User: Which surface of the target does this minibinder cover? The target is a type 11 methyltransferase from Bacillota, possibly a single domain of it.

Target sequence: MRREFFNNLADRWDDLVPPGAASKLAEIVAGSGLRKGAHVLDVGCGTGLLVPFLLERAGERGTVTGVDFAAAMVQRAGAKAFGPNVRFVEADVAALPFEPGTFDAVFCNNVLPHLPDKPGALQELNRVLKPGGLLVICHTESREAVNRMHRHIGGPVGADLLPTVEELRQMLQDAGYSVLDLVDGADRFVVRAVKPGTTAPEKVRMYCSDVRRPG

Starting binder: MKTEMERILDQLVRVVAAALESGKSMDEVLEELYDVLDASTDKEERIAYKLALLALMGDKGPGAIVEEV

Here is the predicted structure of the unmutated complex.
């Protein structure tokens, strides 16, 4: 039952997403500061809803790597055939299968409440970000609406809440980010943060990329 | 040949689409789904409505709900 139910959900998931979400995602990505040519991690990628917006911004020389804990979501995202610059990986955010400094940007769209160890997850995302890398935490509804919905669903999901603005700002600071801005809006919740850079991202990247040994 | 779950999900998609086309706000659609969920005693219906709520919000937690049930 669980596998069959999850497969049925994956088939229907995109049909349930309202059309208005797409325009919000486009606005969030366009306003994020994501640069052309960026290597982007999409955390909790689901069926790949965010991928087209990330690709449009990152361009032909950019890449998108999507991770999701749910194998069926990863399978559905892969089936969309987004192109050679996109890949999907089944992974737990608590222990990502990437080297430090792999990505220019990380997007966490509609996933943060479900992370059981938010401080630990933010630290792991910091590890895989390059110095000067961008973190975007975003929701296409207000923080209050997300939390109200989760509480109404109840059970273990009922405890999966977005932290307060003050708590999230502190978690980000403790995980080594500088917060650029935070929108706690009536129709969206968006946080942009950076991993503080060194004087030369190329210098740091060249040092890491000079590793020729396996592993 | 659709399963019972597939029929429930198909009906949910149509109900949500119709509500949005009628000019209801997202808040109004969500409150209607909350009302159905609160009144339901059918386990499969409750699961389907919880998943519809997650999908409408663009939530990335449907695997967590499946694992729970």

Reply: It covers two largely helical patches and the stretch between them. One patch holds the target's Phe5, Leu9, Trp13 and Leu16, and the other its Met149, His152 and Ile153. The loop between the binder's third and fourth helices reaches the target's Asn110 and His114. All structures here, and all verdicts on binding, are computed rather than measured.

User: What does changing the binder's methionine 26 to leucine do?

Reply: Met26, in the second helix, rests against the target's Pro18. The mutant scores above the start and becomes the best design so far. Leu26 meets the target's Glu141 instead, and the binder's Asp59 settles against target His150. The shorter, less flexible side chain may seat this end of the helix better.

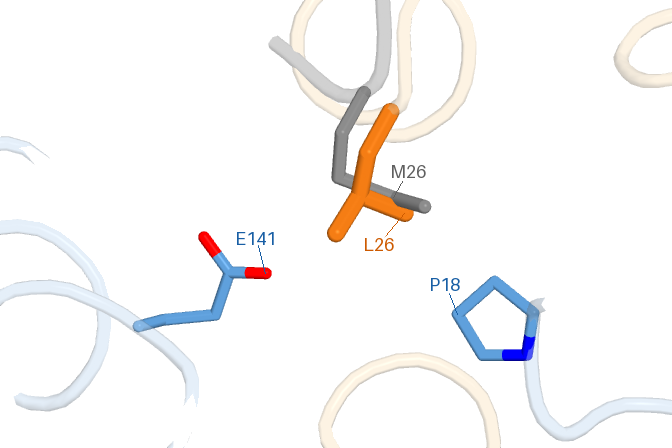
Methionine 26 to leucine near target Pro18 and Glu141, with the old side chain gray, the new one orange and target residues blue. Throughout, dashed lines are the polar contacts of just the one model drawn; the text goes by what most predictions agree on, which may be fewer bonds.

User: What about adding leucine 12 to alanine and leucine 53 to isoleucine?

Reply: Leu12, in the first helix, has no lasting target contact, while Leu53, in the third, lies against target Met149 and Ile153. Predicted affinity rises, and both edits are kept. Ile53 has the same partners, and Ala12 grazes target Leu16. The first helix gains contacts with target Glu4 and Phe5, and binder Lys2 no longer sits near the like-charged target Arg12. A small helix shift may be responsible, but neither edit can be credited alone.

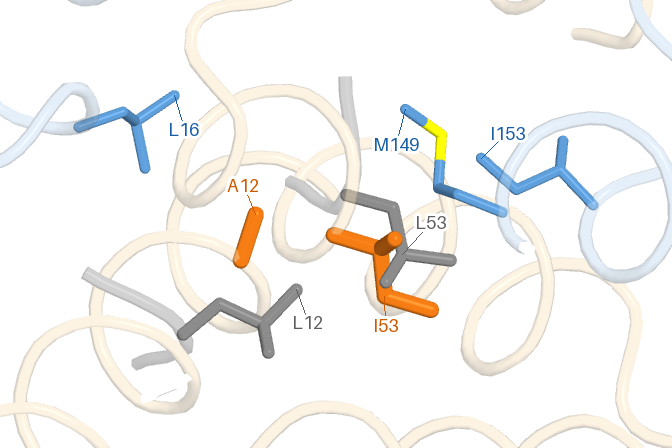
Leucine 53 to isoleucine and leucine 12 to alanine, with target Leu16, Met149 and Ile153.

User: And methionine 5 to glutamate?

Reply: Met5, in the binder's first helix, touches target Glu4, Phe5 and Asn8. The mutant scores about level with the best design so far and is not kept. Glu5 retains only the Phe5 contact, suggesting that methionine's wider reach adds little.

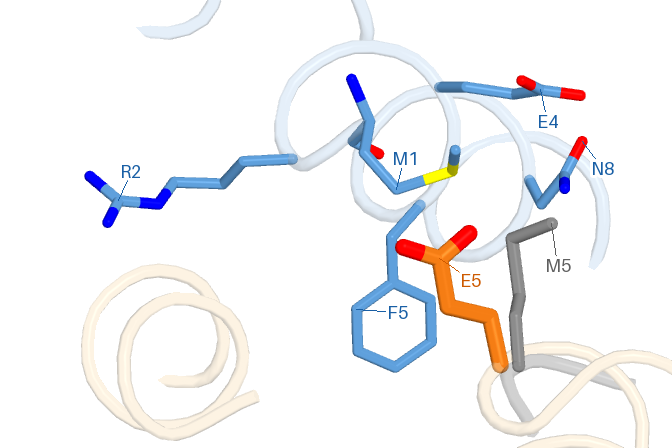
Methionine 5 to glutamate, with target Met1, Arg2, Glu4, Phe5 and Asn8.

User: How does aspartate 59 to alanine fare?

Reply: Asp59, in the binder's loop, hydrogen-bonds to target His114 and His150 and touches Met149. The edit is predicted to destabilize the complex, so aspartate stays. Ala59 makes a backbone hydrogen bond to target Trp13, and binder Lys60 finds a salt bridge with target Asp42. These apparently cannot replace the bonds between the carboxylate and the histidines.

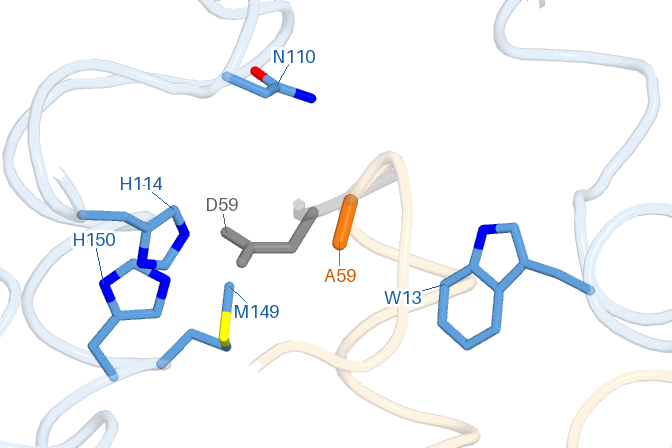
Aspartate 59 to alanine, with target Trp13, Asn110, His114, Met149 and His150.

User: What of isoleucine 53 to phenylalanine with aspartate 59 to asparagine?

Reply: Ile53 sits against target Met149 and Ile153, and Asp59 holds the target's histidine pair. This mutant scores far below the best design so far and is dropped. It cannot be placed reliably on the target, so its contacts are unknown. The larger ring may crowd the interface, or the lost charge may matter.

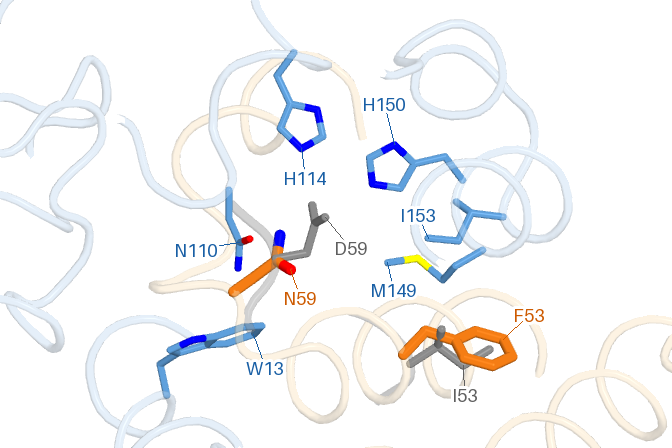
Aspartate 59 to asparagine and isoleucine 53 to phenylalanine, with target His114, Met149, His150 and Ile153.

User: What happens with lysine 50 to serine?

Reply: Lys50, in the third helix, lies along target Ile153 and hydrogen-bonds to its backbone. Predicted affinity falls, and lysine is retained. Ser50 still touches Ile153, as binder Leu37 now does, but the hydrogen bond is gone, probably because serine is too short to reach.

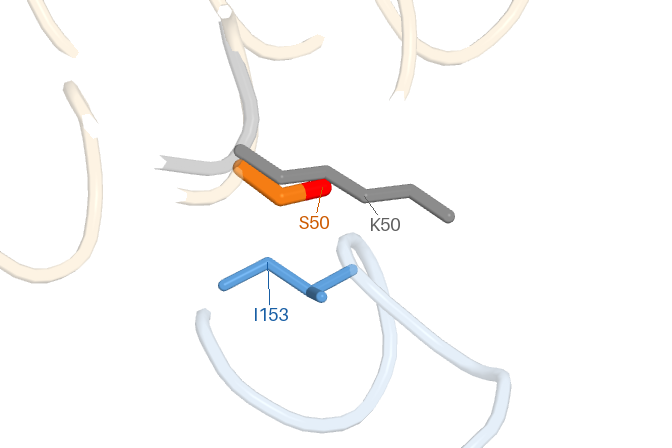
Lysine 50 to serine, beside target Ile153.

User: And methionine 5 to alanine together with leucine 56 to histidine?

Reply: Met5 contacts target Glu4, Phe5 and Asn8, while Leu56, late in the third helix, covers target Pro18. Predicted affinity falls sharply, and neither edit is kept. Ala5 touches only Phe5, which loses contact with binder Val66 and Val69. His56 stays on Pro18 and hydrogen-bonds to the backbone of target Leu16. A polar ring may suit this nonpolar spot poorly, though the alanine could contribute too.

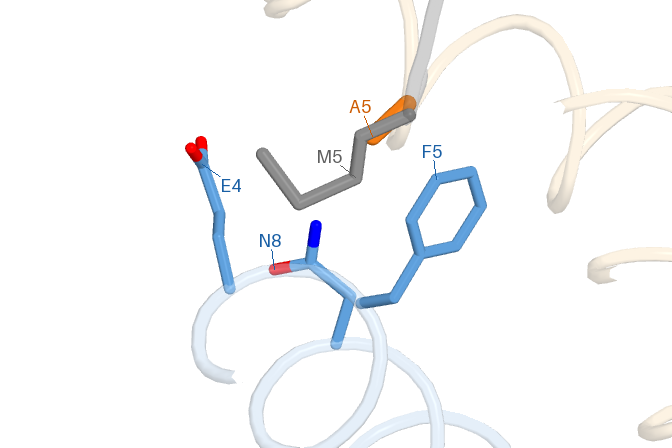
Methionine 5 to alanine, with target Glu4, Phe5 and Asn8.

User: What does proline 62 to serine do?

Reply: Pro62 begins the fourth helix, against target Leu9 and Trp13. The edit is predicted to stabilize the complex and is carried forward. Ser62 touches only Trp13, and some contacts disappear elsewhere, so contacts do not explain the gain. Removing proline's ring may let the neighboring loop adopt a more comfortable backbone shape.

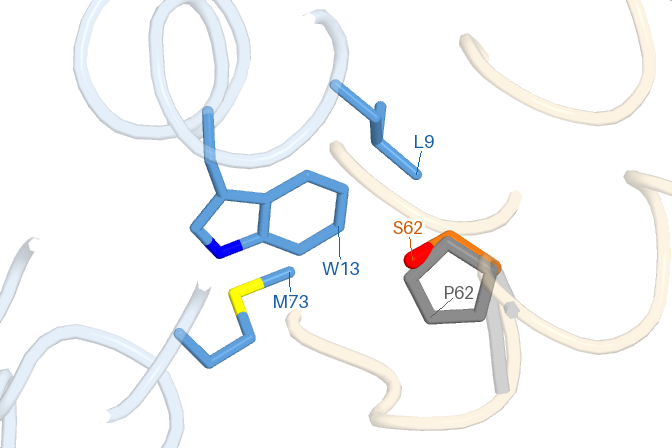
Proline 62 to serine, with target Leu9, Trp13 and Met73.

User: How about glycine 63 to isoleucine?

Reply: Gly63, next along that helix, only brushes target Phe6. The mutant scores below the best design so far, so glycine remains. Ile63 reaches target Phe6 and Phe69, but the added contact brings no benefit. Its branched bulk may be awkward so close to the loop.

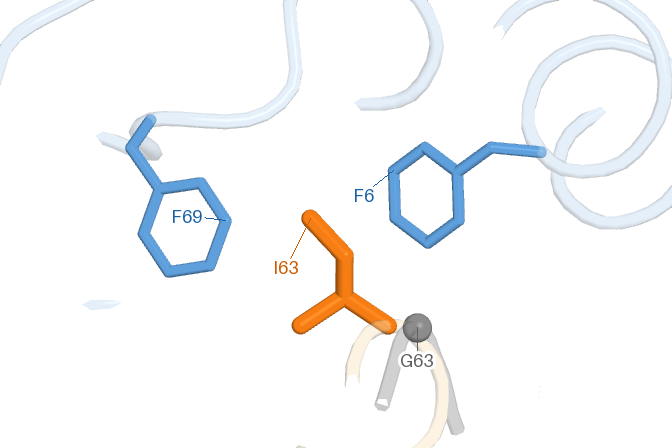
Glycine 63 to isoleucine, with target Phe6 and Phe69.

User: What about methionine 5 to glutamate, aspartate 38 to glutamate and isoleucine 65 to valine together?

Reply: Met5 now touches target Phe5 and Asn8. Asp38, in the second helix, hydrogen-bonds to target His152, and Ile65, in the fourth, meets target Val157. Predicted affinity rises, making this the best design so far. Glu5 keeps Phe5, Glu38 keeps the hydrogen bond, and Val65 skims target Ile153 and Val157. Binder Lys50 also regains its bond to the Ile153 backbone. Glu5 alone made little difference earlier, which hints at the other edits or the combination.

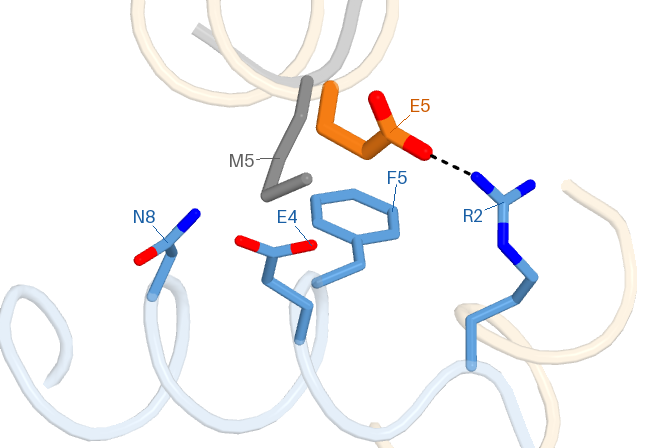
Methionine 5 to glutamate, with target Arg2, Glu4, Phe5 and Asn8.

User: On that design, what does serine 62 to proline give?

Reply: Ser62 rests on target Trp13. The reversal scores far below the best design so far, and serine stays. Pro62 touches target Leu9 as well as Trp13, so the cost again seems to lie in its constrained backbone rather than in missing contact.

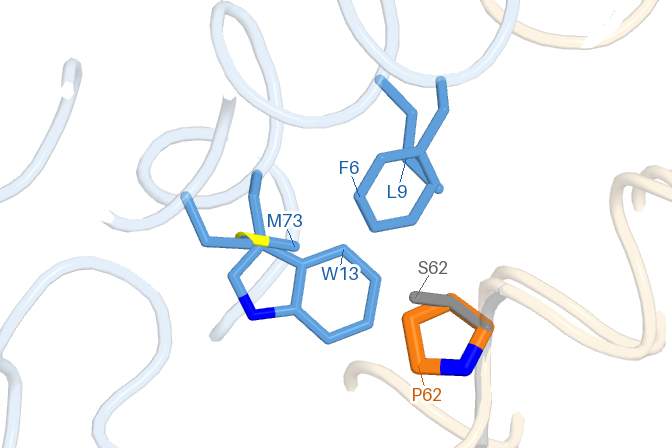
Serine 62 to proline, with target Phe6, Leu9, Trp13 and Met73.

User: And methionine 57 to proline with serine 62 to phenylalanine?

Reply: Met57 ends the third helix among target Glu141, Ala145, Val146 and Met149, and Ser62 contacts target Trp13. Predicted affinity is about unchanged, and the pair is not adopted. Pro57 keeps Glu141 and Met149 and makes a backbone hydrogen bond to target Asn110. Phe62 spreads across target Phe6, Leu9, Trp13 and Met73. A gain at one site may offset a loss at the other, or both may be neutral.

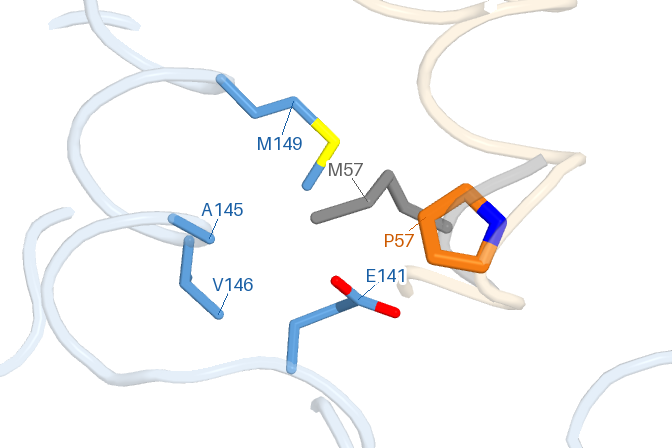
Methionine 57 to proline, with target Glu141, Ala145, Val146 and Met149.

User: What comes of glutamate 5 to aspartate?

Reply: Glu5 leans on target Phe5. The mutant scores about the same, so glutamate is retained. Asp5 keeps that contact, and binder Leu51 gains target Phe5 and Leu9, while binder Glu38 loses its bond to target His152. Side-chain length seems to matter little here.

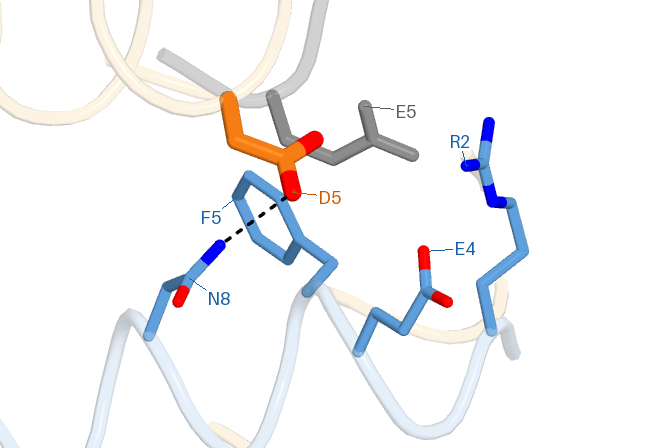
Glutamate 5 to aspartate, with target Arg2, Glu4, Phe5 and Asn8.

User: How does tyrosine 34 to histidine do?

Reply: Tyr34, in the second helix, lies across target Arg148, Met149 and His152. The edit is predicted to destabilize the complex greatly and is discarded. His34 reaches only His152, and binder Leu26, Glu38 and Leu54 each lose an interaction. The larger tyrosine ring probably braces this whole side against the target helix.

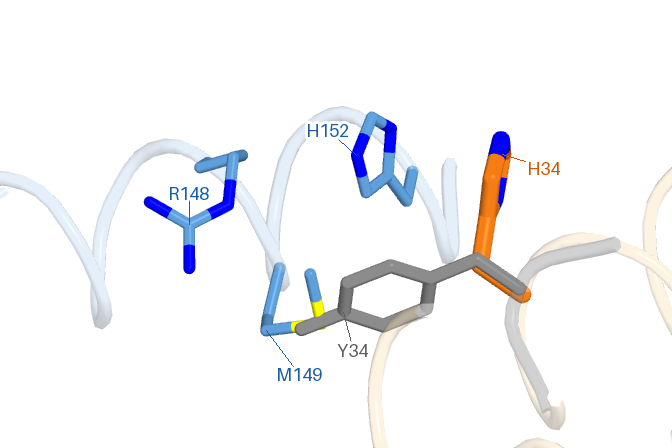
Tyrosine 34 to histidine, with target Arg148, Met149 and His152.

User: What about leucine 9 to valine, aspartate 59 to phenylalanine and serine 62 to phenylalanine?

Reply: The binder's Leu9, in the first helix, touches target Phe5, Asn8, Leu9 and Arg12. Asp59 bonds to target His114 and His150, and Ser62 meets target Trp13. Predicted affinity falls steeply, and none is kept. Val9 retains Phe5 and Arg12, while Phe62 again covers the patch around Trp13. Phe59 touches target Asn110, Met149 and His150 without the hydrogen bonds, and binder Gly61 loses its backbone bond to His114. Losing this polar network is a plausible cause, though not an isolated one.

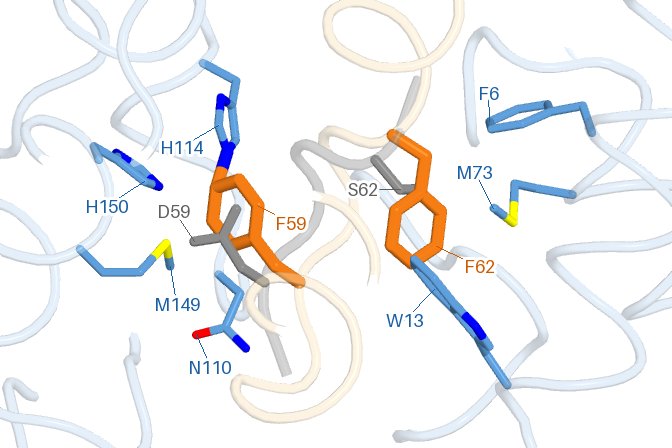
Aspartate 59 to phenylalanine and serine 62 to phenylalanine, with target Phe6, Trp13, Met73, Asn110, His114 and His150.

User: And leucine 26 to valine with leucine 37 to tyrosine?

Reply: Both lie in the second helix, Leu26 against target Glu141 and Leu37 just within reach of target His152 and Ile153. The mutant scores far below the best design so far, so both leucines remain. Val26 hardly reaches Glu141, and Tyr37 hydrogen-bonds to the Ile153 backbone. Binder Glu38, Leu54 and Met57 each lose an interaction, suggesting that one or both size changes unsettle the neighbors.

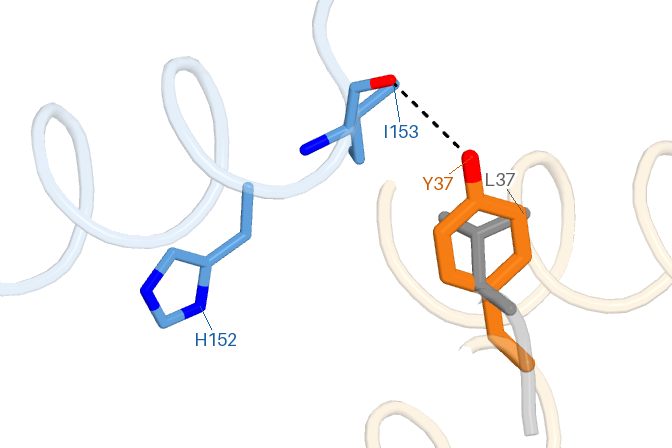
Leucine 37 to tyrosine, with target His152 and Ile153.

User: What happens with leucine 20 to lysine, methionine 57 to leucine and aspartate 59 to methionine?

Reply: Leu20, in the first helix, covers target Pro18. Met57 sits among target Glu141, Ala145, Val146 and Met149, and Asp59 bonds to the target's histidine pair. Together the edits are predicted to destabilize the complex severely, and they are set aside. No dependable binding arrangement emerges, so there are no contacts to interpret. Losing Asp59 would fit the earlier results, but the other edits may share the blame.

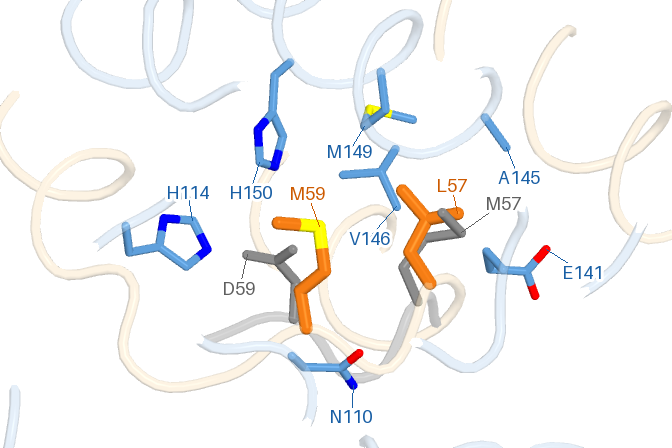
Aspartate 59 to methionine and methionine 57 to leucine, with target His114, Glu141, Ala145, Val146, Met149 and His150.

User: Which design is best overall?

Reply: It combines methionine 5 to glutamate, leucine 12 to alanine, methionine 26 to leucine, aspartate 38 to glutamate, leucine 53 to isoleucine, proline 62 to serine and isoleucine 65 to valine. It scores far above the start, and its interface is predicted with confidence.

Final binder: MKTEEERILDQAVRVVAAALESGKSLDEVLEELYDVLEASTDKEERIAYKLAILALMGDKGSGAVVEEV

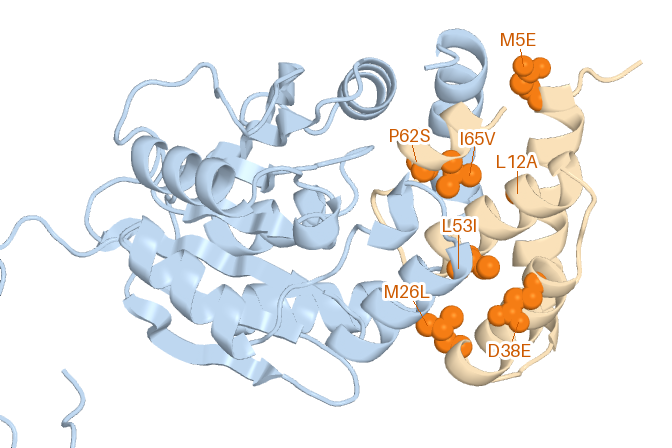
The final complex, with the target pale blue, the binder pale orange and side chains that differ from the start as orange spheres.

User: So what does this target want from a binder?

Reply: The predictions favor a polar loop flanked by nonpolar packing. In the loop, binder Asp59 bonds to target His114 and His150, and every mutant replacing it scores lower, though only alanine is tested alone. Binder Gly58, Lys60 and Gly61 add hydrogen bonds around it.

Along the target helix carrying Met149, the favored binder residues are a large aromatic at Tyr34, a long hydrogen-bond donor at Lys50 and aliphatic side chains at Ile53 and Leu54, with Leu26 nearby. On the other flank, binder Leu9, Ala55 and Leu56 cover target Phe5, Trp13 and Pro18. Binder Asp10 and Glu31 form salt bridges with target Arg12 and Arg148, though their contribution is untested. Binder position 5 accepts methionine or either acidic residue.

The predictions argue against proline at binder position 62, where serine is preferred, and against isoleucine at 63, histidine at 34 and serine at 50. Histidine at 56 and tyrosine at 37 are suspect, but appear only alongside other edits. Overall, they favor preserving the loop's hydrogen bonds and the tyrosine's broad contact over simply adding more contacts.